# Shaping a nanobody against a Lacticaseibacillus minor capsid protein

The target is a minor capsid protein from Lacticaseibacillus, or possibly one domain of it. The site spans several strands and neighbouring loops, mixing aromatic, aliphatic and charged side chains.

Target sequence: MAKDVRPIPMRALVDSIEVIEHQSATSTDNLGEPVRHRFERVLVQPVDKRQVTGGAGDSAQLQHIGNTLVFIDAINSVNVDGYSVKLGDKVEYGGVTRQVIQIDALKAWLPTPHHWEVWLQ

Starting nanobody: QVQLVESGGGLVQPGGSLRLSCAASGFTFSDYAMIWVRQAPGKGPEWIAYINKYGNTLRDDSTKGRFTISRDNAKNTLYLQMTSLKPEDTALYYCIRLLESGGELDYRGPGTQVTVSS

Folding the sequences together gives this model.
Amino acid sequence: MAKDVRPIPMRALVDSIEVIEHQSATSTDNLGEPVRHRFERVLVQPVDKRQVTGGAGDSAQLQHIGNTLVFIDAINSVNVDGYSVKLGDKVEYGGVTRQVIQIDALKAWLPTPHHWEVWLQ
Amino acid sequence: QVQLVESGGGLVQPGGSLRLSCAASGFTFSDYAMIWVRQAPGKGPEWIAYINKYGNTLRDDSTKGRFTISRDNAKNTLYLQMTSLKPEDTALYYCIRLLESGGELDYRGPGTQVTVSS
């Protein structure tokens, strides 16, 4: 069996977050509270506007990407209760709550994701 | 057709520097995250450095800040600047295009050999 690219190193995954489920008309918990899910061993990065414009360098693209990026590794991150982050969820980190506006699932050599990149605003 | 061609490797003395290049063609380079990986004989592929399509980077702490990834989207080229090279850095180095899930099969380039020896 071919090996995949190694996971994001443990030493880089120094953060923890709380993901707050987006409530819908058909989905509520029994106590009327938003459901929360803990993720450990993730990496939270502020977005550097000069670094987020790949080949384009256009400031309009910065406005559509958000201000915070979370890396979740398929092997080394801990998804405490198995919840998958969804668009519209909120993420609490460092006392600040931000909304999930984009999720990229990235794969390397195997068909399953190597890691996810979750963009917050 | 997708191609990734690595270059810039070679024989270098300990303490030396090299700049590796990865020339990309056959796809829109700026739309993809890229990673540098190295493989020494008898070892699995080792994550060295990562840069996403937006320019956010992760460095491999095993290199202790000696390696810097960058990209020049106008030239469709990924770079790895290596400094303070050690014999343990001897390996085949290659770049990998990361795909969003459900995409096409990924391509693996031939790599460029770096040998650090006195």
């Amino acid at each position: 069996m071919a090996k995949d690219v190694r996971p994001i190193p443990m030493r880089a995954l120094v953060d923890s977050i709380e993901v707050i489920e987006h409530q819908s008309a058909t989905s509520t918990d029994n106590l009327g509270e938003p459901v929360r899910h803990r993720f450990e061993r993730v990496l939270v990065q502020p977005v550097d506007k000069r670094q987020v414009t790949g080949g384009a360098g256009d400031s309009a693209q910065l406005q559509h990407i958000g201000n915070t990026l979370v890396f979740i590794d398929a092997i080394n991150s801990v998804n405490v209760d198995g919840y998958s982050v969804k668009l519209g969820d909120k993420v609490e980190y460092g006392g600040v709550t931000r909304q999930v506006i984009q999720i990229d699932a990235l794969k390397a050599w195997l068909p399953t994701p190597h890691h996810w990149e979750v963009w917050l605003q | 057709q997708v191609q990734l061609v690595e270059s810039g490797g070679g024989l270098v003395q300990p303490g030396g520097s090299l700049r590796l290049s990865c020339a990309a063609s056959g796809f829109t380079f700026s739309d993809y995250a890229m990673i540098w990986v190295r493989q020494a004989p008898g070892k699995g592929p080792e994550w060295i450095a990562y840069i996403n399509k937006y320019g956010n980077t992760l460095r491999d702490d095993s290199t202790k800040g000696r390696f810097t990834i960058s990209r020049d989207n106008a030239k469709n080229t990924l770079y790895l600047q290596m400094t303070s090279l050690k014999p343990e850095d001897t390996a085949l180095y290659y770049c990998i295009r990361l795909l969003e899930s459900g995409g096409e099969l990924d391509y693996r380039g031939p790599g460029t050999q770096v040998t650090v020896s006195s």

Residues are numbered sequentially along each chain, not by an antibody scheme. In the starting model, the binder's CDR2 lies across target F71, E117 and W119, its CDR3 runs beside target K107 to W109, and its framework meets target W109 and the N-terminal loop.

All structures and outcomes here are computed rather than measured in experiments. Each mutant is built on, and compared with, the best design so far, called the parent.

## 1. E104R and D106F

Making E104R and D106F together in CDR3 gives a mutant that underperforms in silico. In the parent, binder E104 has no steady partner and D106 only grazes target A108 and W109. The mutant cannot be placed confidently, and these sparse contacts do not explain why.

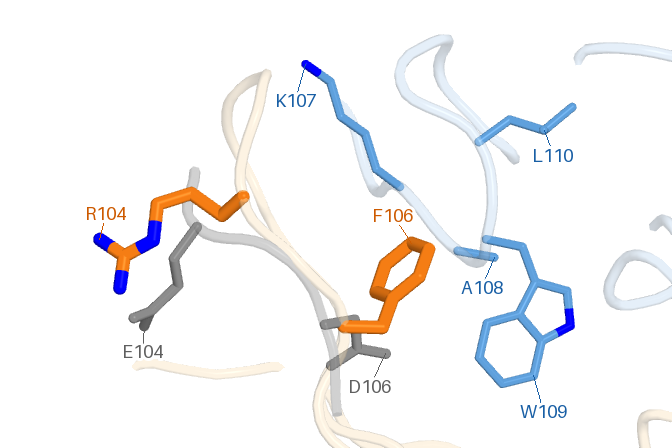
Binder changes E104R and D106F near target K107, A108 and W109, with old side chains gray, new ones orange and target residues blue. Throughout, dashed lines are the polar contacts of just the one model drawn; the description keeps to bonds found in a majority of the models.

## 2. I35W

The CDR1 change I35W performs on a par with the parent in silico. Isoleucine just reaches target V5, whereas tryptophan rests against target V5 and H114. Binder W47 loses its own contact with H114, so the gain may simply be a trade. The parent stays.

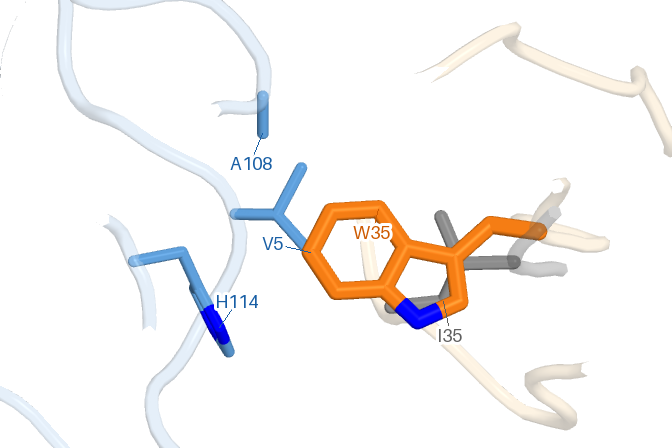
Binder I35W beside target V5, A108 and H114.

## 3. Y54H and L98N

With Y54H in CDR2 and L98N in CDR3, the design underperforms in silico. Binder Y54 ordinarily lies against target I65 and W119 and hydrogen-bonds to Q102, while binder L98 meets target K107 and A108. Both replacements are more polar and may sacrifice nonpolar contact, but no reliable pose emerges and their effects cannot be separated.

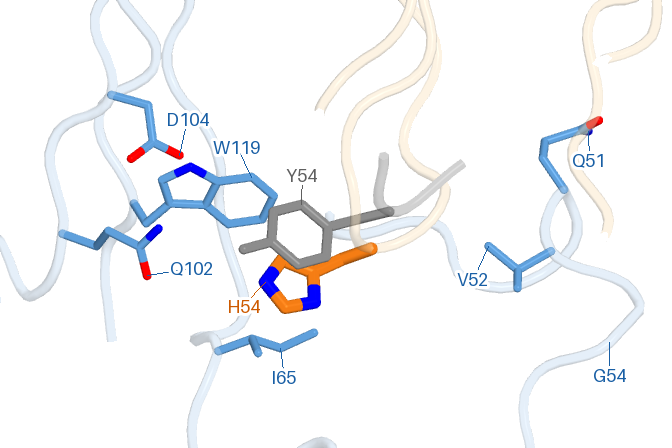
Binder Y54H among target I65, Q102 and W119.

## 4. L58H

L58H, in CDR2, underperforms by a wide margin in silico. The parent's leucine occupies a hydrophobic patch formed by target I8, L43 and F71. The mutant's pose is uncertain, but a polar imidazole plausibly suits this patch poorly.

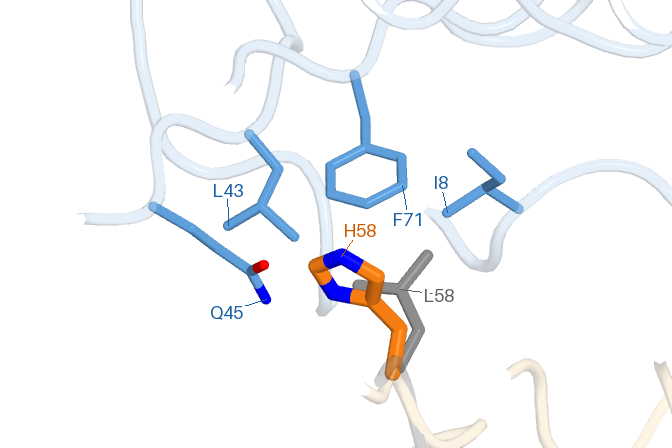
Binder L58H, laid onto the parent's pose, with target I8, L43 and F71.

## 5. G103E

The CDR3 mutant G103E far outperforms the parent in silico and takes its place. Glycine has no lasting target contact, whereas glutamate's backbone hydrogen-bonds to target K107. Elsewhere, binder V37 gains contact with target W109 and binder P45 with target V5, while binder Y50 loses target H115 and binder N52 loses its bond to target E117.

Replacing glycine may restrain the loop, and negative charge may suit the nearby lysine, although no salt bridge is modelled.

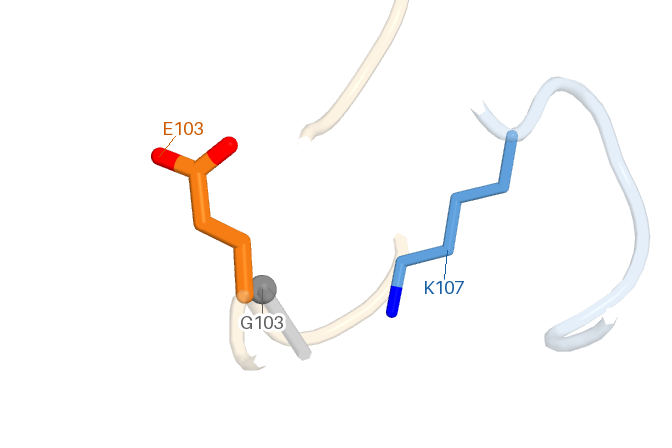
Binder G103E next to target K107.

## 6. L99D

Changing CDR3 by L99D makes the design underperform heavily in silico. The backbone hydrogen bond with target K107 survives, but the short aspartate no longer lies against that lysine as leucine does. The recently gained framework contacts of binder V37 and P45 also disappear, though some CDR2 contacts return. These losses together may account for the decline.

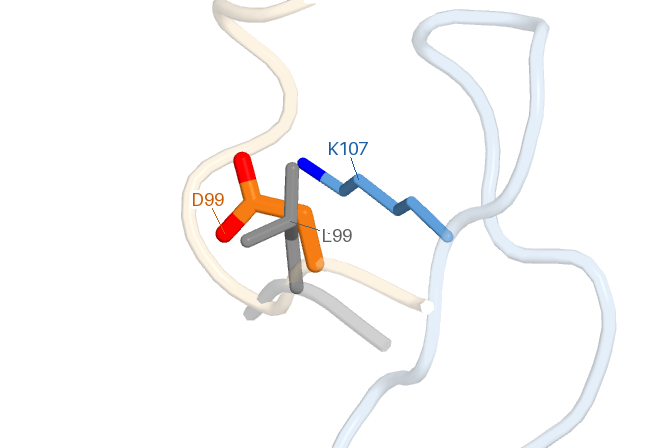
Binder L99D next to target K107.

## 7. N56Q and L99E

Combining N56Q in CDR2 with L99E in CDR3 outperforms the parent in silico, and both changes are carried forward. Glutamine keeps asparagine's contact and hydrogen bond with target D48 and, being longer, also reaches target V47 and W119. Binder N52 regains its bond to target E117.

Binder E99, like aspartate before it, holds the backbone bond to target K107 without packing there. Neither acidity nor that lost packing therefore rules out a good result. Glutamine's wider reach is a plausible benefit, but neither change is tested alone.

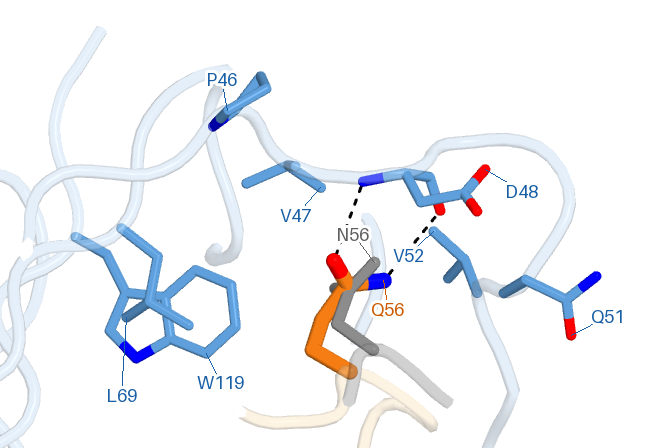
Binder N56Q with target V47, D48 and W119.

## 8. Y50R and N52I

The CDR2 pair Y50R and N52I severely underperforms in silico. Both parent residues hydrogen-bond to target E117; the tyrosine also touches target F71 and H115, and the asparagine target W119. No dependable pose results. Arginine might pair with glutamate but may be a poor substitute for the ring, and isoleucine's side chain cannot hydrogen-bond.

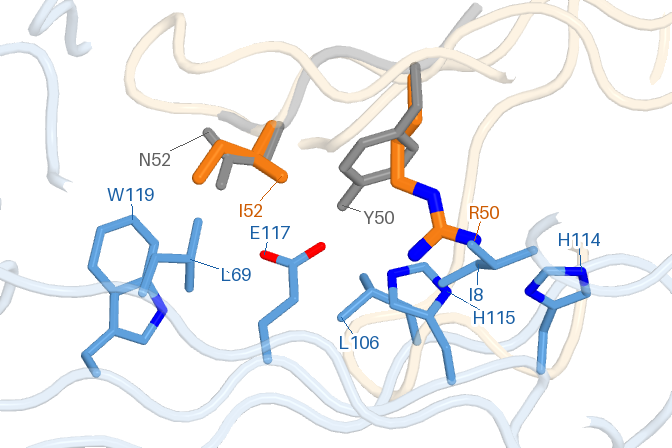
Binder Y50R and N52I, overlaid on the parent's pose, near target H115, E117 and W119.

## 9. R59L

In silico, the CDR2 change R59L greatly underperforms. Arginine only brushes target A12, L43 and Q45, and leucine finds no steady partner. However, binder Q56 lets go of target D48, and binder S62 loses a hydrogen bond to target R11. The arginine may therefore help position its neighbours.

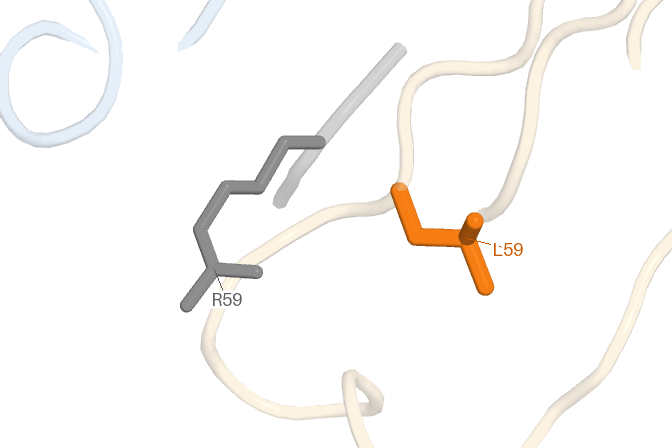
Binder R59L, with the parent laid onto the new pose and no target residue close enough to draw.

## 10. Q56N and L98N

A mutant carrying Q56N and L98N underperforms sharply in silico and has no trustworthy pose. The first change shortens the CDR2 side chain that spans target V47, D48 and W119. The second puts an amide where CDR3's leucine meets target L106 and K107. Either or both could be responsible.

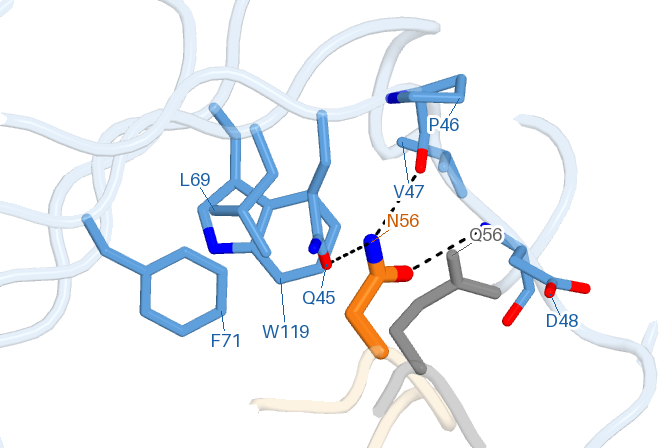
Binder Q56N near target V47, D48 and W119.

## 11. L98T

On its own, L98T strongly underperforms in silico. Leucine sits against target L106 and K107, while threonine scarcely reaches K107. Binder P45 also loses its backbone pairing with target R6. This single change suggests that binder position 98 needs nonpolar reach, consistent with both mutants containing L98N.

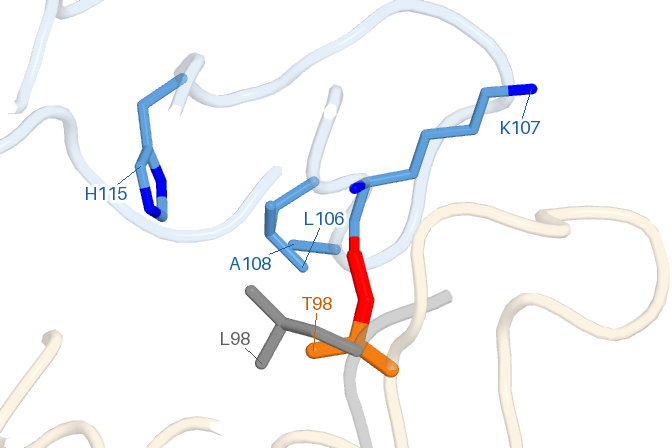
Binder L98T beside target L106, K107 and A108.

## 12. E99Y

With E99Y in CDR3, the design outperforms the parent in silico and replaces it. Tyrosine preserves the backbone bond with target K107 and restores packing against that residue, while binder L98 regains target A108. The ring probably offers a broad surface for lysine's hydrocarbon stem.

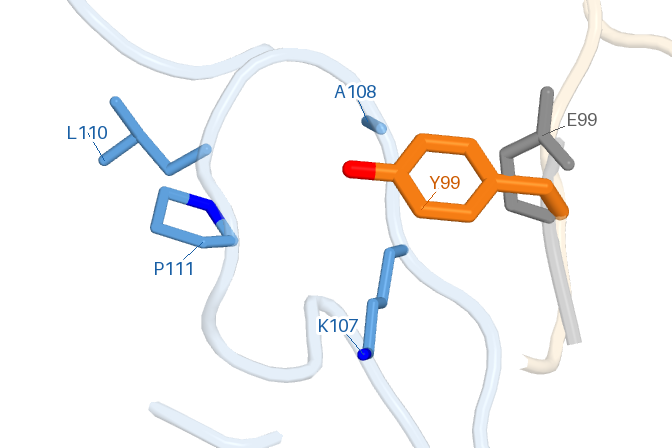
Binder E99Y with target K107, A108, L110 and P111.

## 13. A33K and Y50R

Pairing A33K in CDR1 with Y50R in CDR2 underperforms drastically in silico, leaving the pose uncertain. Binder A33 lightly touches target L106, where a long, charged lysine may fit poorly. The tyrosine that meets target F71, H115 and E117 is again removed, making it a shared suspect, though Y50R is not isolated.

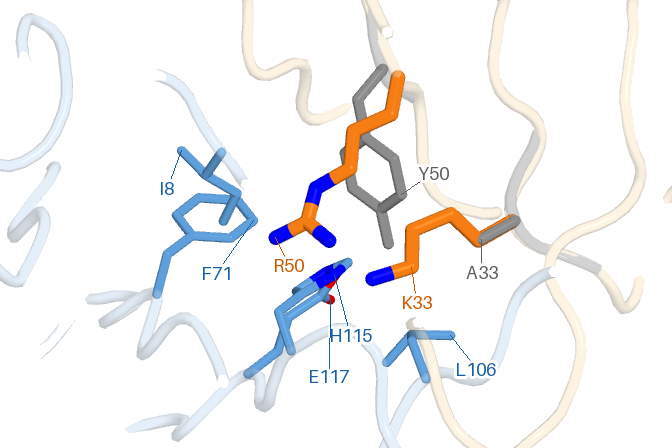
Binder A33K and Y50R, placed on the parent's pose, near target F71, L106, H115 and E117.

## 14. L58R

The CDR2 mutant L58R underperforms by a large margin in silico. Arginine still contacts target I8, L43 and F71, as leucine does. Elsewhere, binder L98 loses target K107, and binder I35 and W47 gain target V5. The likely cost is burying a charge in a hydrophobic patch, echoing histidine here: the same neighbours need not mean the same chemical fit.

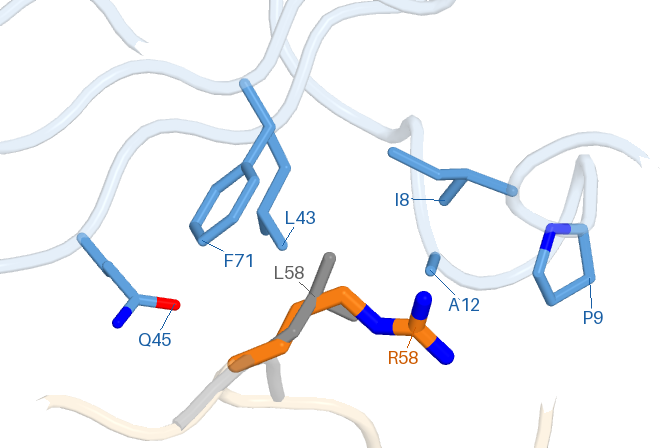
Binder L58R among target I8, L43 and F71.

## 15. G55D

G55D, in CDR2, roughly matches the parent in silico and is not kept. Glycine merely skims target Q51, whereas aspartate contacts target Q51 and T53 and hydrogen-bonds to T53. The cost of stripping water from the carboxylate may offset these additions.

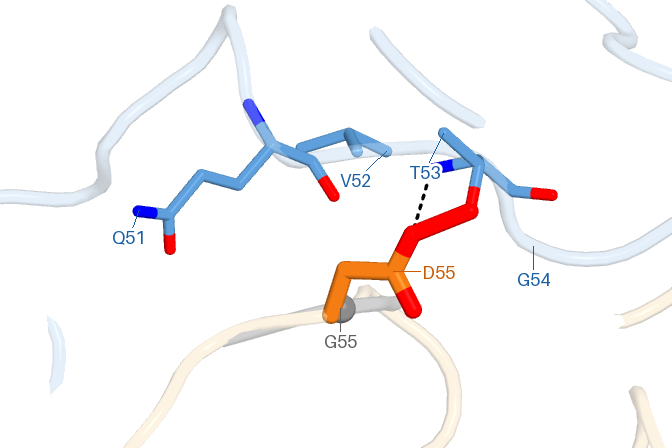
Binder G55D beside target Q51 and T53.

## 16. Y50D

The single CDR2 change Y50D greatly underperforms in silico, and the complex cannot be modelled with confidence. Tyrosine covers target F71 and H115 and hydrogen-bonds to E117. Aspartate lacks the ring and could repel that glutamate. Since both mutants with arginine here also fare badly, losing tyrosine's shape is a likelier common cause than charge.

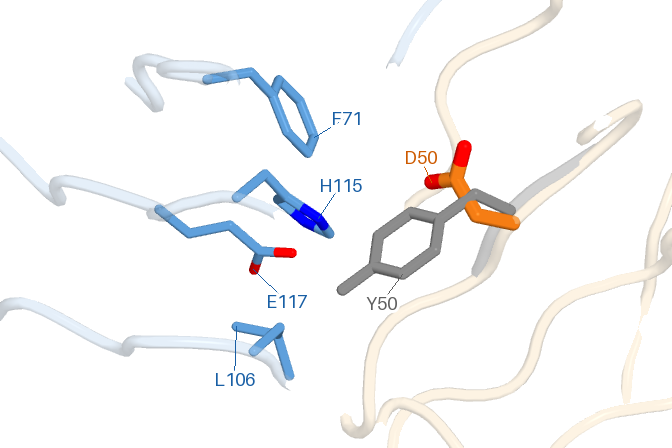
Binder Y50D, superimposed on the parent's pose, with target F71, H115 and E117.

## The resulting design

The best design carries N56Q, L99Y and G103E. It far outperforms the start in silico and has a confidently predicted interface.

Final nanobody: QVQLVESGGGLVQPGGSLRLSCAASGFTFSDYAMIWVRQAPGKGPEWIAYINKYGQTLRDDSTKGRFTISRDNAKNTLYLQMTSLKPEDTALYYCIRLYESGEELDYRGPGTQVTVSS

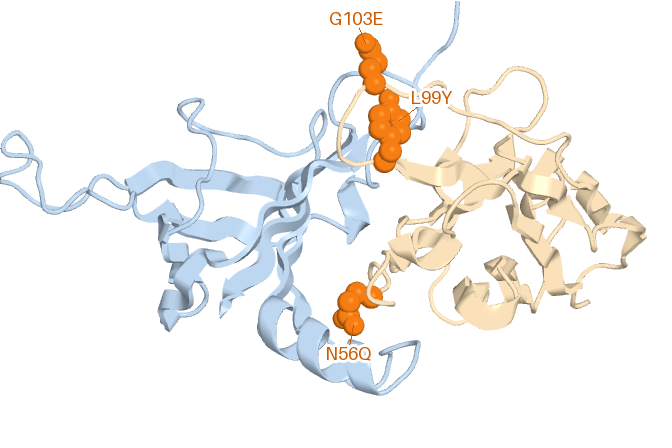
The whole final complex, with the target pale blue, the binder pale orange and side chains that differ from the start as orange spheres.

## What this target wants from a binder

In the binder's CDR2, the predictions favor tyrosine at 50, against target F71, H115 and E117, and hydrophobic leucine at 58, against target I8, L43 and F71. They also favor keeping binder R59, perhaps as structural support. Binder N52, Y54 and Q56 combine hydrogen bonds with contact to target W119, though the evidence for each comes from paired changes.

In CDR3, the favored arrangement centres on target K107: nonpolar leucine at binder position 98, tyrosine at 99 with its backbone bond intact, and glutamate rather than glycine at 103. The binder's framework completes the modelled interface through V37, P45 and W47 on the target's N-terminal loop.

The predictions argue against polar or charged side chains at binder position 58, small polar ones at 98, aspartate at 99 and charged replacements for Y50. Extra contacts alone, as with tryptophan at 35 or aspartate at 55, bring no predicted gain in binding.